The target is a bacterial DUF7768 domain-containing protein, with this sequence: MTNKEYRPLVYICSKYRGDIKTNVENARKYCRFAIENMTIPIAPHLLYPQFMNDDDPNERYLAVHTINYVLLGKCRVLWVFGKEFSDGMQREIDIAKRRKMKIRYFSEEKEEQA

Our starting binder is an antibody Fv: VH: QVQLQQSGPRLVRPSQTLSLTCAISGDSISDWRNKWSWIRQSPSRGLEWLGRTRVGVEDGNKYAVSVESRITVNPDTSRNQFTLQLNSVTPEDTALYYCARSLSLLGGASYFDYWGQGTLVTVSS VL: QSALTQPASVSGSPGQSITISCTGTSSNLGRRSYVHWYQQHPDKAPKVLLYENSKRASGVSSRFSGSKSGNTASLTISGLQAEDQADYHCQSYDRSLGLVFGGGTKLTVL

Here is the predicted structure of the unmutated complex.
């Protein structure tokens, strides 16, 4: 069976906060990498900041604890990029472990780690 | 390195419009991750956030309730700058005005990491 | 009238610790709210000191710490030094008013 017609949803787990400009650029590259590896990437940190008011604590809670939580549950696999994990990344990893989701770890250079 | 450089008149008469400009270097006003605010400071009220703009996002302009009927914050993408217009000023609008940047943070609350040098605007006859 | 209430002034001697309070309501300093703190020396723009209640900005000494409990946030400065003499402002978000600052606190050392 070929992969031409099927691409699993994968959740892209990478840094956003800190050096936001660099982290966003890297996340886009990780999404491109995911497309090249026959998946459909989901990267909420590239999307929701464009229309959510993160000054408002209720909108922050909705983004982190509802939207991302639901989207993670719709994905087949969690793909984690980088060697240092932010609090948000660790939360997503912990959820994935609790759900017994497949987790793949990559360096920032997109090399899979043991 | 991000720098915010302010310009504009220092004296404005009552009932006129206060207009200030903030020129940005080392960053882009068009980056949707950036929020560009005006904040003023007076002895009687301390620091007051007035409003902000974000280019290329839904509902990118937000204004403080206290001034929302009189304020406009506009980006100028061609000059990499943004402006404050505050209409119908009174002596109570006399203050030190700052422009400032904050970043859109998913899951975190924005704080103002870069500030202009400030412009003291006096509103008097 | 500031949406967040700070004491107008506090003072301390070099080497001592002091605490600056910032009191609000459930609409601006409640359970899910974040407070930020800014330090402002005379004739200078404010500079972020602490963000998200207790996280220190880059380059800020560990002598500065923050907490939030109930509708009150606190900035604590230990081992006071002369250069700590400045104005200190708290900031949060009010659902009705937008971004709000405290009235500011002037810290005098000695």
């Amino acid at each position: 069976m070929t992969n031409k017609e099927y691409r699993p949803l994968v959740y892209i787990c990478s840094k956003y906060r800190g050096d936001i400009k660099t982290n966003v650029e890297n996340a886009r590259k990780y999404c491109r990498f995911a497309i090249e590896n026959m998946t459909i990437p989901i990267a909420p940190h590239l999307l929701y900041p464009q229309f959510m008011n993160d000054d408002d604590p209720n909108e922050r809670y909705l983004a982190v604890h509802t939207i991302n939580y639901v989207l993670l549950g719709k994905c087949r696999v969690l793909w984690v990029f980088g060697k240092e994990f932010s609090d948000g990344m660790q939360r997503e990893i912990d959820i994935a472990k609790r759900r017994k989701m497949k987790i793949r770890y990559f360096s920032e250079e997109k090399e899979e780690q043991a | 390195q991000v720098q915010l450089q302010q310009s504009g008149p220092r004296l404005v008469r009552p009932s006129q419009t206060l207009s200030l400009t903030c020129a940005i270097s080392g960053d882009s006003i068009s980056d949707w991750r950036n929020k560009w605010s005006w904040i003023r400071q007076s002895p009687s009220r301390g620091l007051e956030w007035l409003g902000r703009t974000r280019v290329g996002v839904e509902d990118g302009n937000k204004y403080a309730v206290s001034v929302e009927s009189r304020i406009t914050v506009n980006p100028d993408t061609s000059r990499n700058q943004f402006t404050l217009q505050l209409n119908s000023v009174t002596p109570e609008d006399t203050a030190l005005y700052y422009c400032a940047r904050s970043l859109s943070l998913l899951g975190g609350a924005s704080y103002f990491d870069y500030w202009g040098q400030g412009t003291l605007v006096t509103v008097s006859s | 009238q500031s949406a967040l209430t700070q004491p107008a002034s506090v003072s301390g001697s070099p080497g001592q610790s002091i605490t600056i309070s910032c009191t609000g309501t459930s609409s601006n300093l409640g359970r899910r709210s974040y407070v930020h703190w800014y330090q402002q020396h005379p004739d200078k723009a404010p500079k972020v000191l602490l963000y998200e209640n207790s996280k220190r900005a880059s380059g800020v000494s560990s002598r500065f710490s923050g907490s939030k409990s109930g509708n009150t946030a606190s900035l604590t400065i230990s081992g006071l030094q002369a250069e700590d003499q400045a104005d200190y402002h708290c900031q949060s978000y009010d659902r009705s008013l937008g971004l709000v600052f405290g009235g500011g606190t002037k810290l005098t050392v000695l």

The site combines helices and loops. On the target's helices, Ile20, Lys21 and Val24 form one patch, Pro44, His45, Tyr48, Pro49, Ala63 and Asn68 another, and Pro57, Arg60 and Tyr61 face VL. Its loops contribute Tyr16, Arg17 and an acidic run from Asp54 to Asp56.

Antibody residues always carry VH or VL, and numbering runs sequentially along each chain. Each round edits the best design so far, which we call the reference. The structures, and every verdict on whether binding rises, falls or holds, come from computation rather than measurement.

We begin with VH serine 104 to leucine, in CDR-H3, and VL glutamate 52 to aspartate, in CDR-L2. Together they are expected to reduce affinity sharply. In the reference, VH Ser104 hydrogen-bonds to target Tyr16 and Asp54, while VL Glu52 forms a salt bridge with target Arg17. Leucine lacks the hydroxyl and aspartate has less reach, but the edited complex cannot be modelled reliably, so either could be responsible.

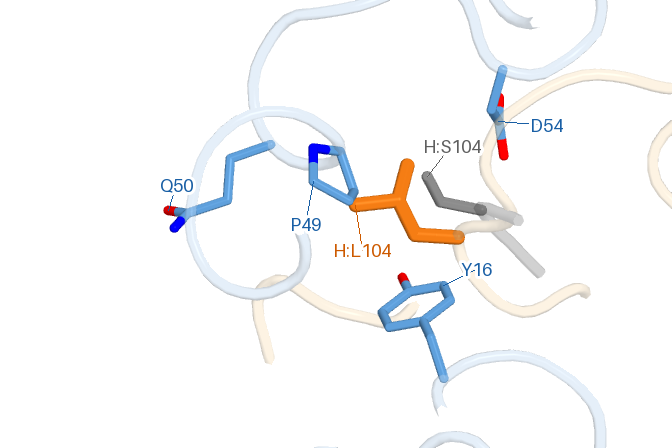
VH serine 104 to leucine, with the old side chain gray, the new one orange, and target Tyr16, Pro49, Gln50 and Asp54 blue. In every panel, a dashed line is a polar contact in that particular model; some don't hold up in repeat predictions, and the text doesn't count them.

Round two, VL lysine 55 to glutamate in CDR-L2, is expected to reduce affinity. The lysine sits near the similarly positive target Arg17, so reversing its charge looks attractive. Yet the glutamate finds no stable partner, and the contacts leave the loss unexplained.

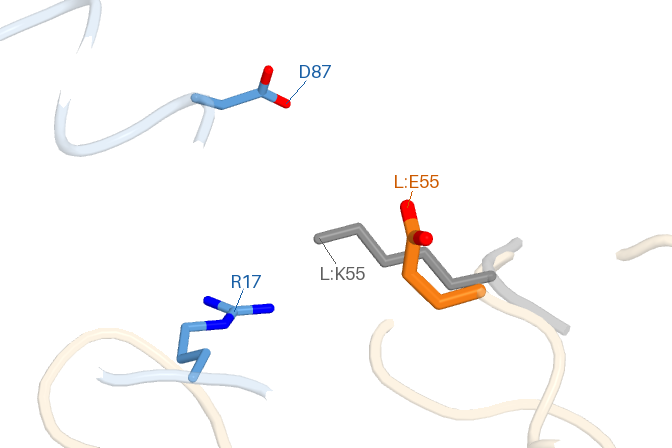
VL lysine 55 to glutamate, with target Arg17 and Asp87.

Next comes VH leucine 106 to phenylalanine, in CDR-H3, which is expected to leave affinity about unchanged. Leucine rests against target Tyr16, His45 and Pro49, and the ring also reaches Pro44, Tyr48, Ala63 and Asn68. Meanwhile, VH Arg33 loses a hydrogen bond to the backbone of target Ile20, perhaps offsetting the extra packing. We keep the starting design.

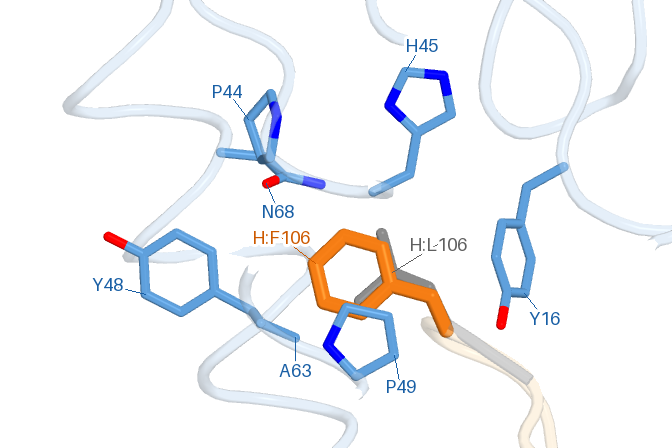
VH leucine 106 to phenylalanine, among target Tyr16, His45, Tyr48 and Asn68.

Round four pairs VH leucine 105 to isoleucine with VH leucine 106 to tyrosine. This is expected to enhance affinity, and both edits enter the reference. The isoleucine keeps the contacts with target Ile20 and Asp54 and adds packing against Arg17. The tyrosine fills the same pocket as phenylalanine, with the same loss at VH Arg33, but also hydrogen-bonds to target Asn68. Its hydroxyl plausibly helps, although we cannot divide the credit between the edits.

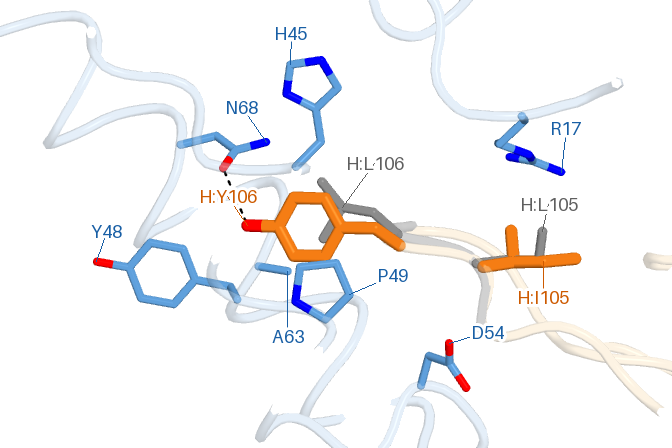
VH leucine 105 to isoleucine and leucine 106 to tyrosine, with target Arg17, His45, Asp54 and Asn68.

Still in CDR-H3, we have VH serine 104 to tryptophan and VH glycine 108 to aspartate, a combination expected to reduce affinity greatly. No dependable binding geometry emerges. Both original residues are small and lie by target Asp54, so tryptophan may crowd the loop, or the new carboxylate may be repelled.

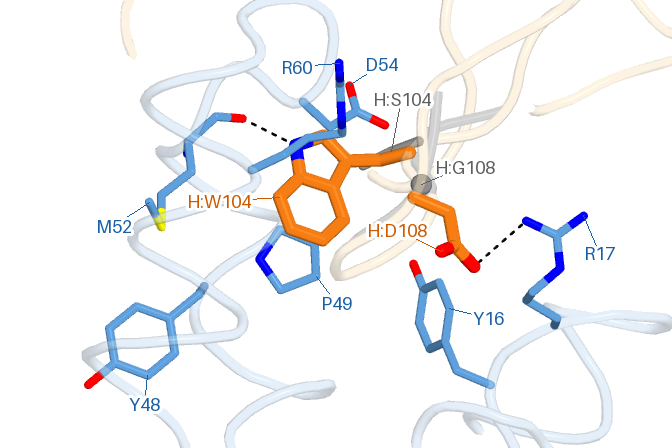
VH serine 104 to tryptophan and glycine 108 to aspartate, with target Tyr16, Arg17, Asp54 and Arg60.

In CDR-L1, VL arginine 32 to valine is expected to reduce affinity. Arginine lies against target Tyr61 and makes a backbone hydrogen bond to Arg60, whereas valine touches only Pro57. VL Tyr93 also loses its hydrogen bond to target Asn53, and VL Arg95 its salt bridge to target Asp56. The short side chain seems a poor substitute for arginine's reach.

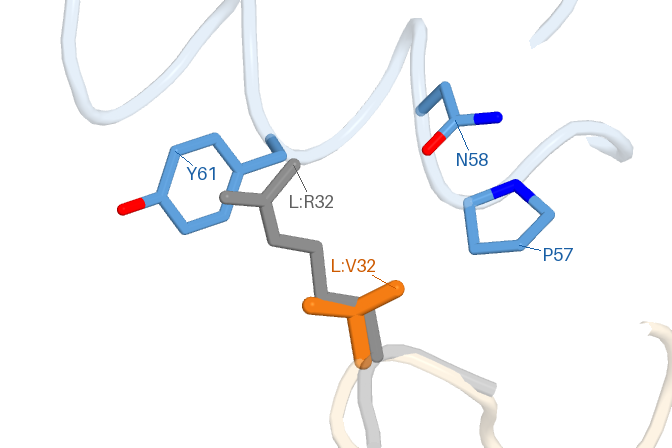
VL arginine 32 to valine, near target Pro57, Asn58 and Tyr61.

Round seven combines VH isoleucine 105 to phenylalanine with VH alanine 109 to glycine, and is expected to reduce affinity. The ring retains target Ile20 but gives up Arg17, while VH position 109 only grazes the target either way. New backbone hydrogen bonds from VH residues 106 to 108 apparently do not compensate. Lost packing or a more flexible loop could be the cause.

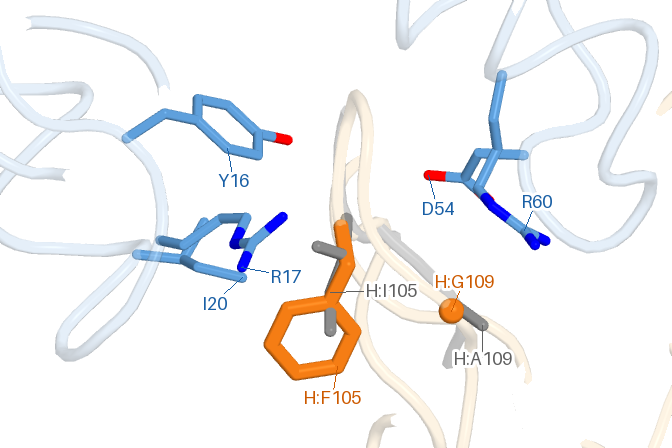
VH isoleucine 105 to phenylalanine and alanine 109 to glycine, with target Arg17, Ile20, Asp54 and Arg60.

What about VH tyrosine 106 to valine? It is expected to reduce affinity. Valine still meets target Tyr16, His45 and Pro49, but misses the rest of the pocket and the hydrogen bond to Asn68. Because this edit stands alone, it gives us more direct evidence that the tyrosine contributes.

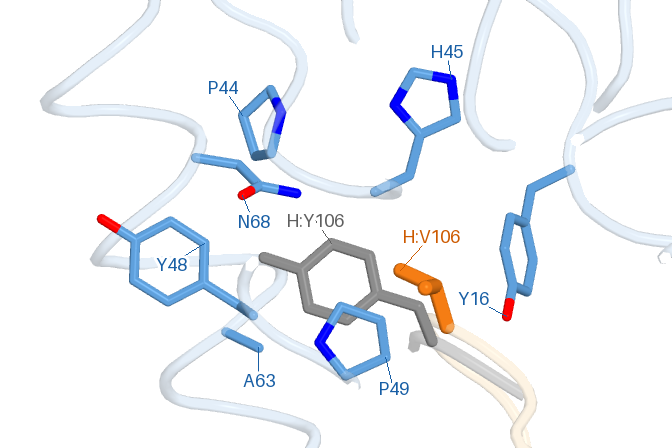
VH tyrosine 106 to valine, among target Tyr16, His45, Pro49 and Asn68.

Round nine brings VH tyrosine 106 to asparagine and VL glutamate 52 to tyrosine. These are expected to reduce affinity severely. One removes the ring from the pocket, and the other removes the charge paired with target Arg17. Losing both anchors may be too much, though the model is too uncertain to show new contacts.

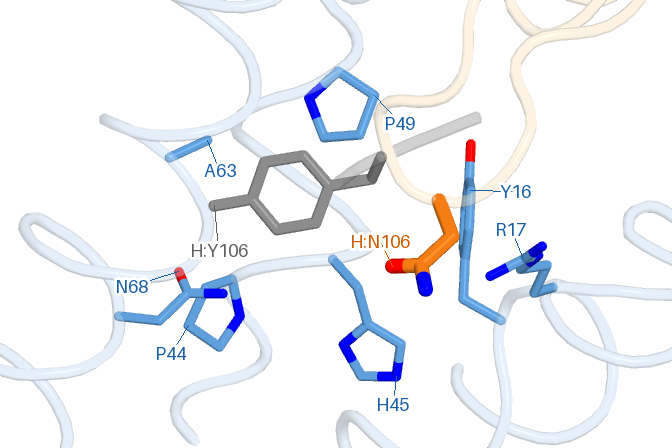
VH tyrosine 106 to asparagine, with target Tyr16, His45, Pro49 and Asn68.

Now take VH arginine 52 to glutamate, in CDR-H2, with VH tyrosine 106 to glycine. The pair is expected to reduce affinity. The arginine only brushes target Asn53 and Asp55, and glutamate makes no lasting contact. Glycine gains a backbone hydrogen bond to target Asp54 but vacates the pocket. That is a likely cost, and added negative charge near the acidic loop may be another.

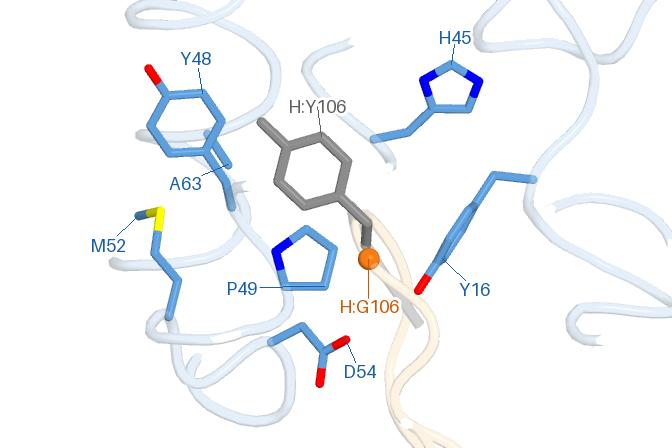
VH tyrosine 106 to glycine, with target Tyr16, His45, Tyr48 and Asp54.

In round eleven, VH glycine 108 to methionine and VL arginine 32 to glycine are expected to reduce affinity by a wide margin. VH Gly108 skims target Arg17, Asp54 and Arg60, where methionine may not fit, and the VL edit removes the side chain lying on target Tyr61. Without a trustworthy model of the complex, this remains conjecture.

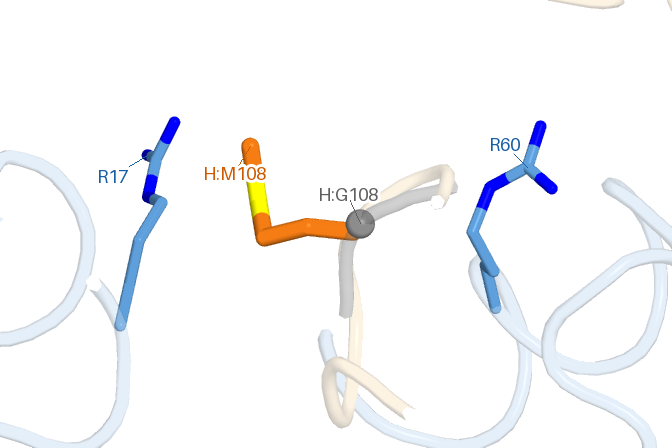
VH glycine 108 to methionine, with target Arg17 and Arg60.

On its own, VL arginine 32 to glycine is expected to reduce affinity, though less drastically. The backbone hydrogen bond to target Arg60 survives, but the Tyr61 packing goes, as does the bridge from VL Arg95 to target Asp56. Valine shares both losses, which suggests the arginine side chain matters. The comparison also implies that VH Met108 adds to the damage in round eleven.

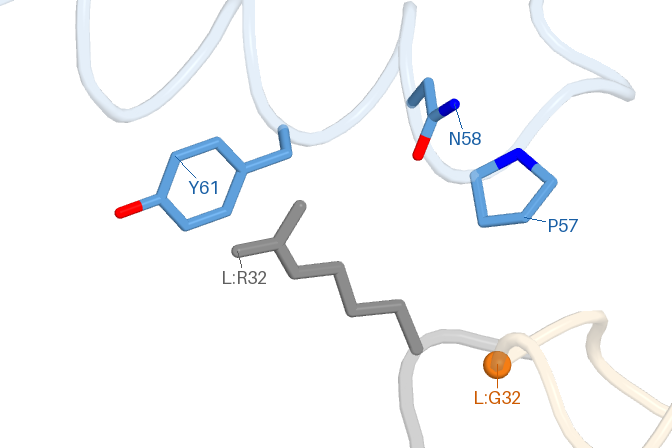
VL arginine 32 to glycine, near target Pro57, Asn58 and Tyr61.

Round thirteen joins VH isoleucine 105 to glutamate with VL arginine 95 to serine, in CDR-L3. The result is expected to enhance affinity and becomes the reference. Glutamate trades packing against target Arg17 and Ile20 for a salt bridge with Arg17, keeping the backbone hydrogen bond to Asp54. Serine gives up the bridge to target Asp56, and hydrogen bonds shift at VH Ser104 and VH Ser110. The new charge pair is an appealing explanation, but neither edit is tested alone.

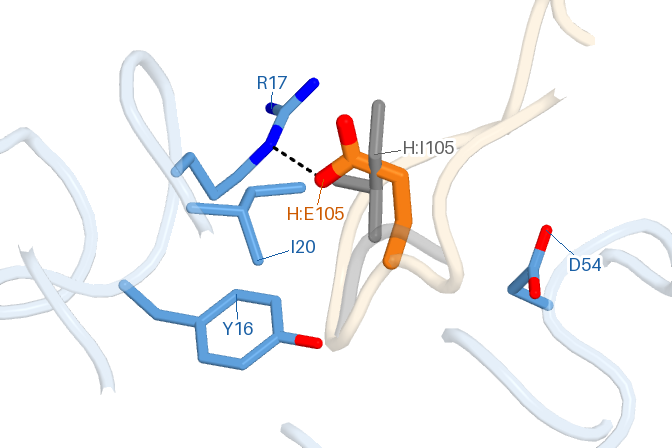
VH isoleucine 105 to glutamate, with target Tyr16, Arg17, Ile20 and Asp54.

Over in CDR-H1, VH arginine 33 to leucine is expected to enhance affinity, so we carry it forward. Leucine covers the same target residues, Ile20, Lys21 and Val24, without arginine's hydrogen bond to the Lys21 backbone. A nonpolar side chain probably suits this greasy patch better, and it removes a positive charge beside the target's lysine.

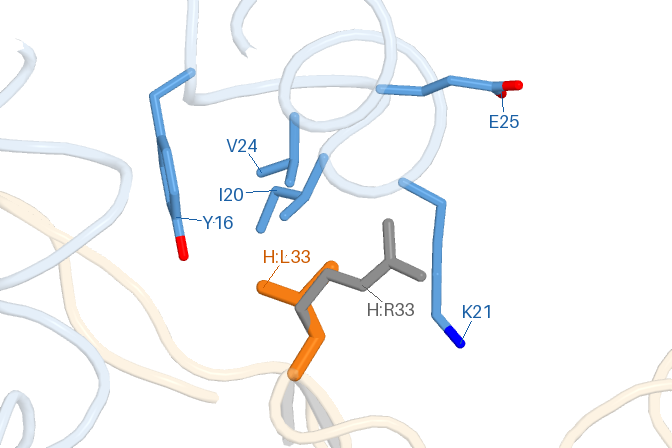
VH arginine 33 to leucine, beside target Ile20, Lys21 and Val24.

Round fifteen, VH serine 110 to threonine in CDR-H3, is expected to reduce affinity. Serine hydrogen-bonds to target Asp54 through both backbone and side chain. Threonine turns to target Asp55, and VH Glu105 stops packing against target Asp54. Other polar contacts form, including a bridge from VH Arg52 to target Asp55, so the picture is mixed, but the extra methyl may disturb a close fit.

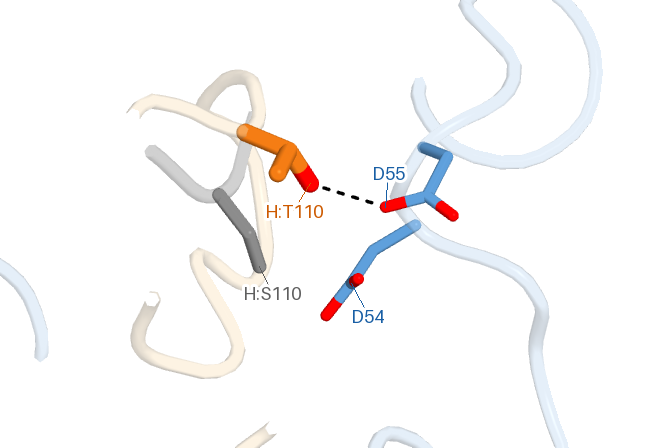
VH serine 110 to threonine, with target Asp54 and Asp55.

The best design overall is therefore the one from round fourteen: VH: QVQLQQSGPRLVRPSQTLSLTCAISGDSISDWLNKWSWIRQSPSRGLEWLGRTRVGVEDGNKYAVSVESRITVNPDTSRNQFTLQLNSVTPEDTALYYCARSLSEYGGASYFDYWGQGTLVTVSS VL: QSALTQPASVSGSPGQSITISCTGTSSNLGRRSYVHWYQQHPDKAPKVLLYENSKRASGVSSRFSGSKSGNTASLTISGLQAEDQADYHCQSYDSSLGLVFGGGTKLTVL

It differs from the start by VH Leu33, VH Glu105, VH Tyr106 and VL Ser95. Together these are expected to enhance affinity greatly, and the interface is modelled with confidence.

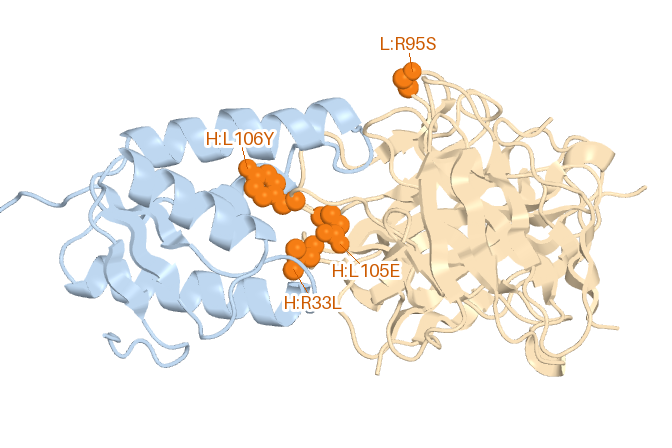
The whole final complex, with the target pale blue, the binder pale orange, and side chains that differ from the start as orange spheres.

So what does this target want? The predictions favor a tyrosine at VH 106, filling the pocket and bonding to target Asn68, and a nonpolar leucine at VH 33 against target Ile20 and Val24. They favor glutamates at VH 105 and VL 52 around target Arg17, although that evidence comes from paired edits. They also favor keeping the long VL Arg32 against target Tyr61, and the small VH Ser110 at target Asp54. VH Asp27 and VH Asp31 pair with target Lys21 in both the starting and best designs, but remain untested.

The same predictions argue against shrinking VH Tyr106 or VL Arg32, against reversing the charge of VL Lys55 and, more tentatively, against adding bulk at VH Ser104 or VH Gly108. The favored binder puts its bulk in the pocket and stays small at those tight positions beside the target's acidic loop.